Mutating a nanobody against an LprI family protein

The target, a lysozyme inhibitor LprI family protein from Undibacterium: MKSVHIAILALFYTLATTAAQAEIVCANINTPQEEARCMAGEVDKANKKLSSYLQAAKSRLQQEDDNKLDLDATQRAWENYRSAHCDDVYTYWASGSIRYRQSAQCQLDLTLTRTRDVWQAYLTFADSTPALLPAP

The starting binder, a 115-residue nanobody: QVQLQESGGGLVQPGGSLRLSCAASGSISDFFEVGWYRQPPGKQREWVATIYKYIPNLYADSVKGRFAISRDNAKNTVYLQMNDLKPEDTAVYYCNAAEDDVESWGQGTQVTVSS

The site is helical. Small target residues A36, A40 and A104 offer a nonpolar surface, bordered by Y90, Y100 and the charged R37, D44, K45 and K48.

All structures and outcomes here come from computation, not from experiment. Numbering runs sequentially along each chain, without an antibody scheme. Mutations are always in the binder, and each mutant is built on the best design so far, the template.

1. Q: Binder E33 forms a salt bridge with target R37, while Y54 in CDR2 rests on target V43 and N47. Is E33R/Y54T predicted to bind worse than the template? A: Yes, far worse, and no reliable pose emerges. Arginine may repel R37 and threonine may lose packing, but their effects cannot be separated.

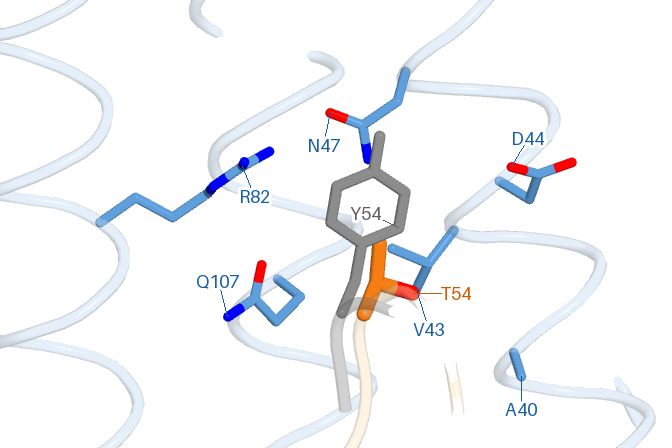
Y54T laid onto the earlier pose, with the old side chain gray, the new one orange and target residues, including V43, N47 and Q107, blue. Dashes in these pictures mark polar contacts in a single prediction; only those that persist from model to model count as bonds in the text.

2. Q: Is predicted binding lower or higher after E33T alone, which replaces that partner of target R37? A: Neither; it is essentially the same, and the template stays. T33 makes no lasting contact, so this salt bridge seems dispensable.

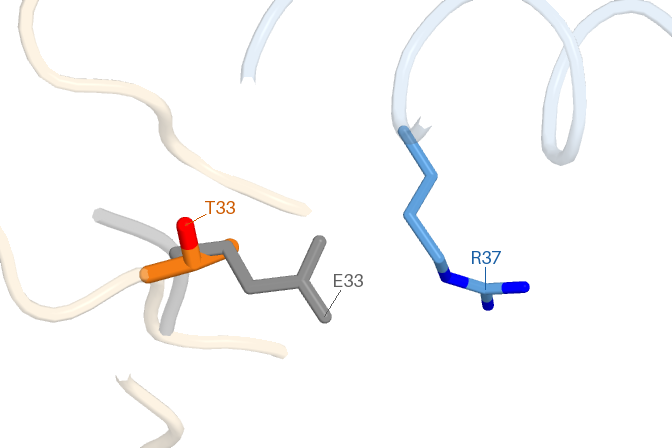
E33T beside target R37.

3. Q: Besides its packing, binder Y54 hydrogen-bonds through its backbone to target Q107, and binder E99 pairs with target K48 near D44. Which should bind more strongly, Y54R/E99I or the template? A: The template. R54 keeps the packing but loses the hydrogen bond and nears the positive target R82, while I99 gives up the salt bridge. Either change could be responsible.

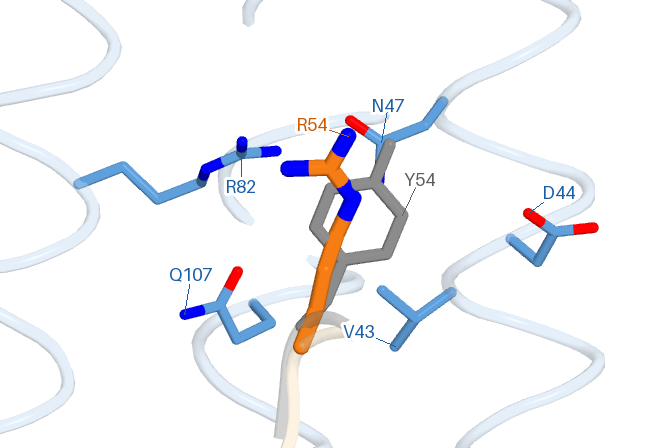
Y54R among target V43, N47, R82 and Q107.

4. Q: In CDR1, F32 lies against target A40 and D44. True or false: with F32M, the binder is predicted to bind less well than the template? A: False; it binds better in the model and becomes the template. M32 keeps the A40 contact, and binder L58 reaches target P32. A flexible chain may fit this helix more easily than a ring.

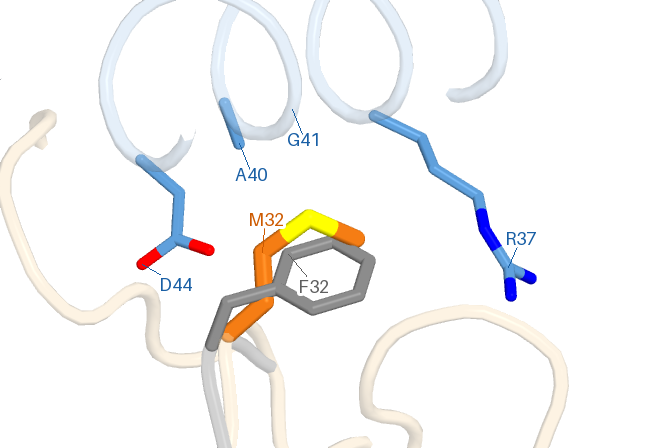
F32M near target A40, G41 and D44.

5. Q: In CDR2, I55 touches target A36, A40 and A104. Would you expect I55L to hold the target more firmly than the template does? A: Yes, more firmly by prediction, and it is kept. L55 meets target M39, A40, Y100, A104 and Q107. Moving the branch away from the backbone probably lets the side chain settle better.

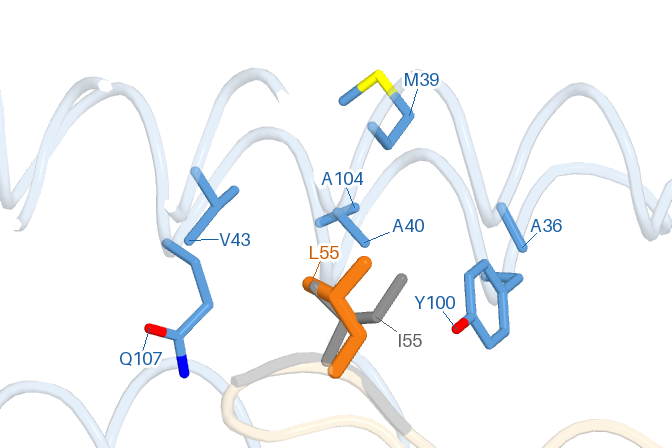
I55L among target M39, A40, Y100, A104 and Q107.

6. Q: Binder Y52 touches target A36 and A40, binder P56 touches Y90 and S103, and binder L58 touches Q33; all three also meet target Y100. Imagine Y52K/P56I/L58R: how would its computed affinity compare with the template's? A: It is far lower, with no dependable pose. Two new charges in largely nonpolar packing could explain this, as could losing proline's rigidity.

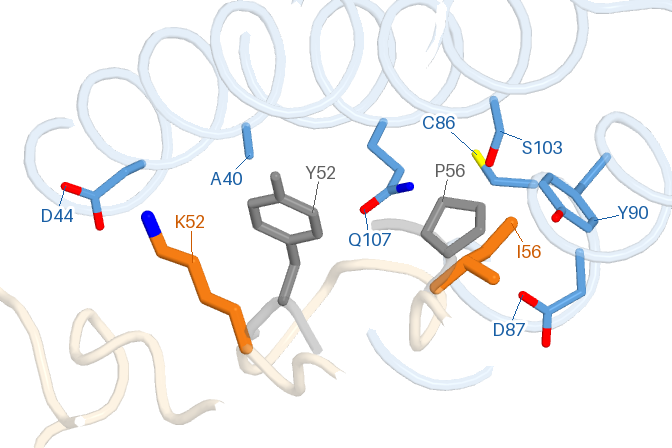
Y52K/P56I with target A40, D44, Y90 and S103.

7. Q: Y52R/P56S replaces two of those same packing residues and spares binder L58. Is it predicted to bind worse than the template? A: Yes, far worse, again without a trustworthy pose. Charge may be unwelcome over the target's alanines, or serine may loosen the loop.

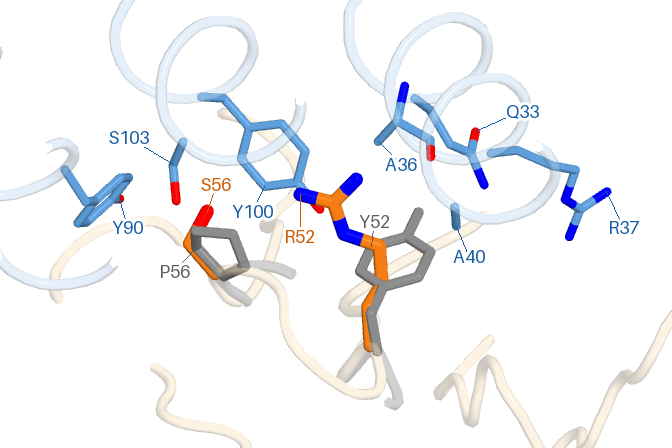
Y52R/P56S laid onto the earlier pose, near target A36, A40, Y90 and Y100.

8. Q: Binder Y52 covers target A36, A40 and Y100, and binder L58 touches target Q33 and Y100. Is modelled binding lower or higher after Y52F/L58M? A: Higher, and both mutations carry forward. F52 keeps the two alanines, M58 adds target P32 and A36, and the backbone of binder N57 hydrogen-bonds to target Y100, although binder L55 loses some contacts. Better nonpolar fit is plausible, but neither mutation can take sole credit.

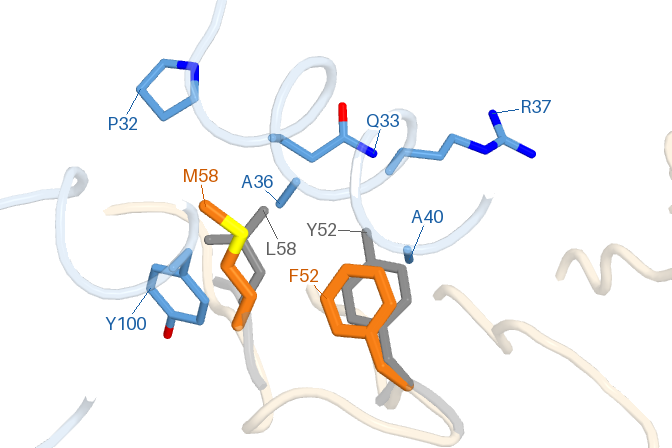
Y52F/L58M against target P32, Q33, A36, A40 and Y100.

9. Q: In CDR3, E103 forms a salt bridge with target R37. Rank E103M against the template: which binds more strongly? A: The template, by prediction. M103 only grazes R37, which suggests that the negative charge matters here.

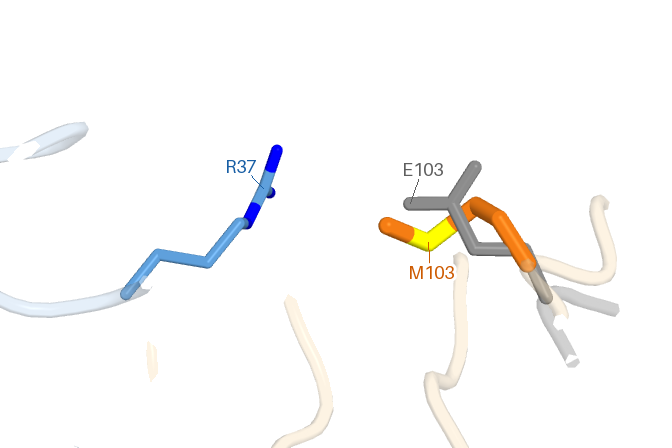
E103M beside target R37.

10. Q: In CDR2, T50 just brushes target Q33. True or false: T50I is expected to bind less well than the template? A: True. Yet I50 packs against target Q33 and R37, and binder F52 also reaches R37. These added contacts do not explain the loss.

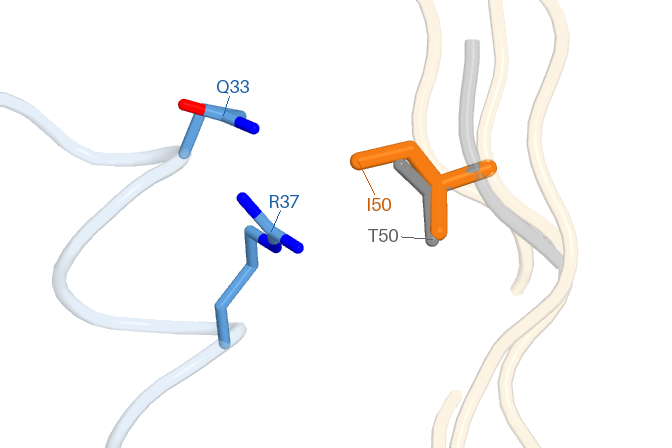
T50I near target Q33 and R37.

11. Q: Binder F52 sits on target A36 and A40. Do you think F52E leaves the target more firmly bound than the template does? A: No, far less firmly in the prediction. E52 leaves the alanines and lies against target D44. Lost packing and like-charge repulsion are the likely costs.

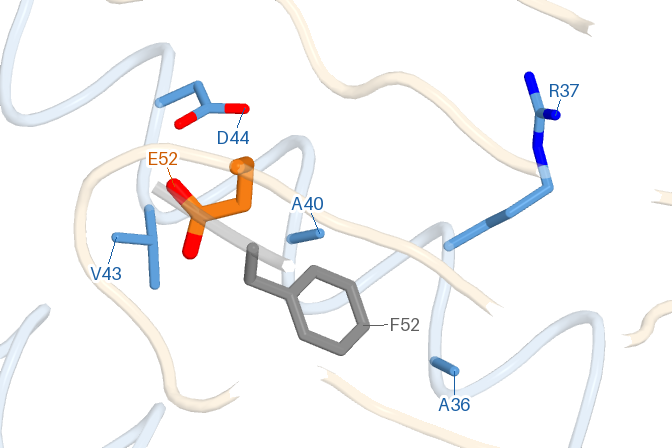
F52E with target A36, A40 and D44.

12. Q: Binder L55 touches target A40 and A104, binder N57 bonds through its backbone to target Y100, and binder D100 pairs with target K48. How would the affinity of L55Y/N57Q/D100E compare with the template's? A: It is predicted to be much lower. Y55 spreads across target A36, M39, Y100, R101 and A104, but Q57 loses the hydrogen bond and E100 the salt bridge. The bulky ring may displace CDR2, though no single cause is isolated.

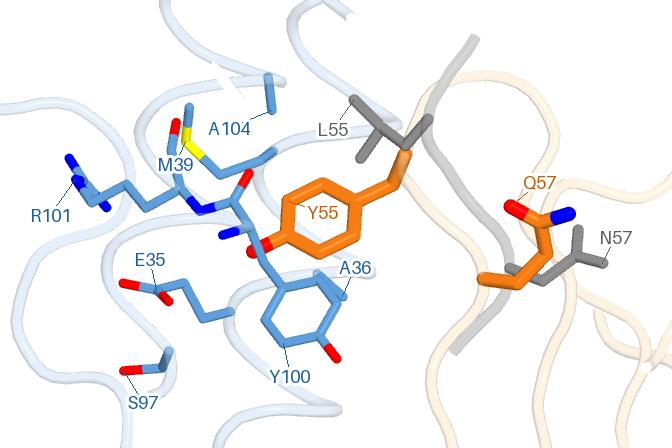
L55Y/N57Q among target A36, M39, Y100, R101 and A104.

13. Q: Binder M32 contacts target A40, G41 and D44, while binder E33 pairs with target R37, which binder A98 hardly reaches. Is M32S/E33S/A98D predicted to bind worse than the template? A: No, better, and it becomes the template. D98 takes over the bridge to R37, and S32 still touches A40 and D44. Binder K53 now pairs with D44, and binder Y37 shifts its hydrogen bond from target Q33 to E34. Position 98 may present an acid better, but all three mutations share the result.

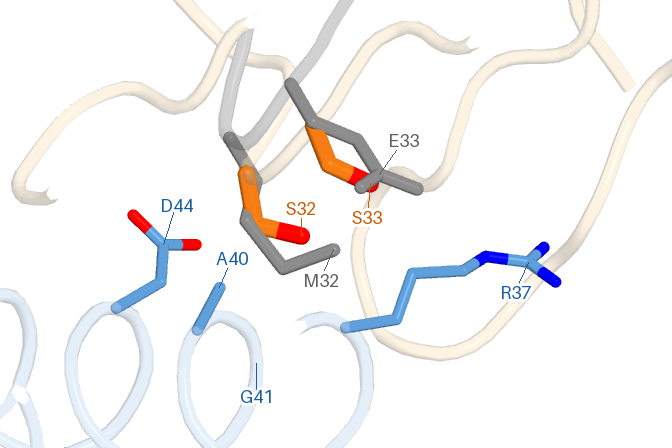
M32S/E33S near target R37, A40 and D44.

14. Q: Binder S32 touches target A40 and D44, and binder D101 pairs with target K45. Is computed binding lower or higher after S32T/D101N? A: Neither, so the template stays. T32 keeps A40, N101 loses the salt bridge, and the new bonds from binder Y37 and K53 disappear. The contacts do not explain why this costs so little.

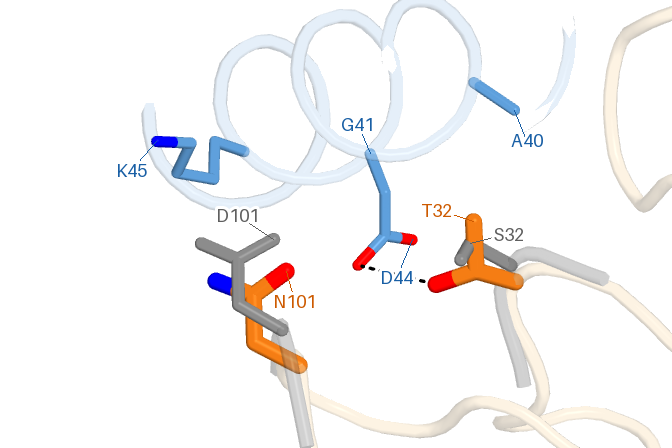
S32T/D101N with target A40, D44 and K45.

15. Q: Now take S32T alone, replacing the serine against target A40 and D44. Which should bind more strongly, mutant or template? A: They look equivalent in the model, and serine stays. T32 touches D44, and binder N96 gains a hydrogen bond to target R37. The extra methyl group seems tolerated without helping.

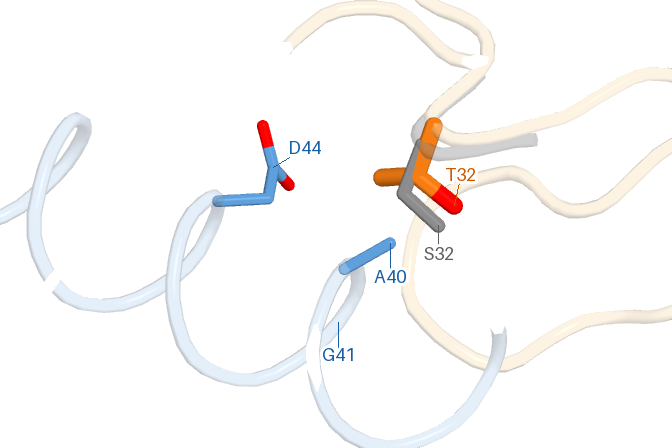
S32T near target A40, G41 and D44.

16. Q: D101E lengthens the acid paired with target K45. True or false: it is predicted to bind less well than the template? A: False; it does about as well, and is not adopted. E101 keeps the bridge and packs against K45, but approaches target E42. These effects may cancel, or the position may matter little, as mutant 14 suggests.

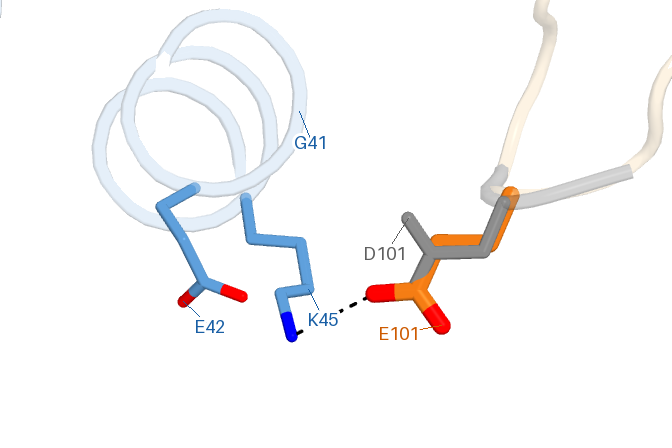
D101E beside target E42 and K45.

17. Q: Binder L55 now rests on target S103 and A104, and binder D101 still pairs with target K45. Would you expect L55R/D101P to grip more firmly than the template? A: No, predicted binding is far weaker, with no reliable pose. Arginine may bury a charge where leucine fits, and proline may distort CDR3.

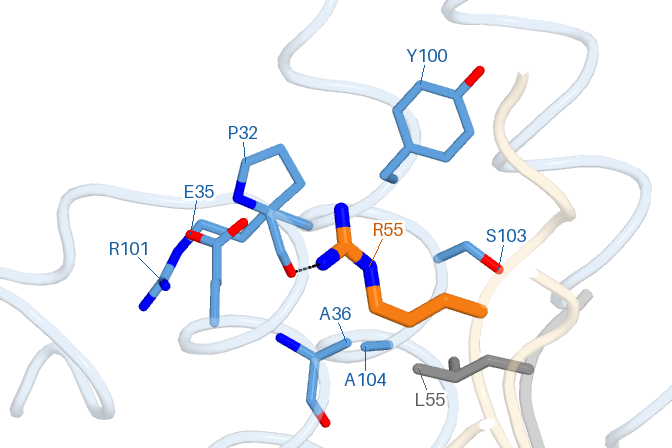
L55R among target A36, Y100, R101, S103 and A104.

The best design is mutant 13, which carries F32S/E33S/Y52F/I55L/L58M/A98D and is predicted to bind far better than the start. Its sequence: QVQLQESGGGLVQPGGSLRLSCAASGSISDFSSVGWYRQPPGKQREWVATIFKYLPNMYADSVKGRFAISRDNAKNTVYLQMNDLKPEDTAVYYCNADEDDVESWGQGTQVTVSS

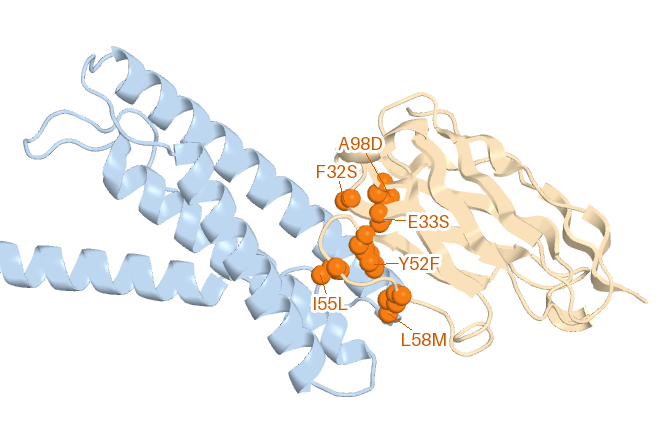
The final complex, with the target pale blue, the binder pale orange and side chains that differ from the start as orange spheres.

What does this target want? The predictions favor a nonpolar CDR2: F52 over target A36 and A40, L55 against target A104, and M58 across target P32, Q33 and Y100. Binder Y54, P56 and framework W47 complete the packing, while the backbones of binder Y54 and N57 supply hydrogen bonds.

Around that core, they favor matched charges: acids at binder 98 and 103 for target R37, with binder K53 facing target D44 and binder D100 facing target K48. Small polar residues serve at binder 32 and 33, and position 101 tolerates glutamate or asparagine. They disfavor glutamate at 52, isoleucine at 50 and trading the acid at 103 for methionine. Positive charges at 52, 54, 55 or 58, tyrosine at 55 and replacements for P56 also look risky, though that evidence comes only from combined mutations.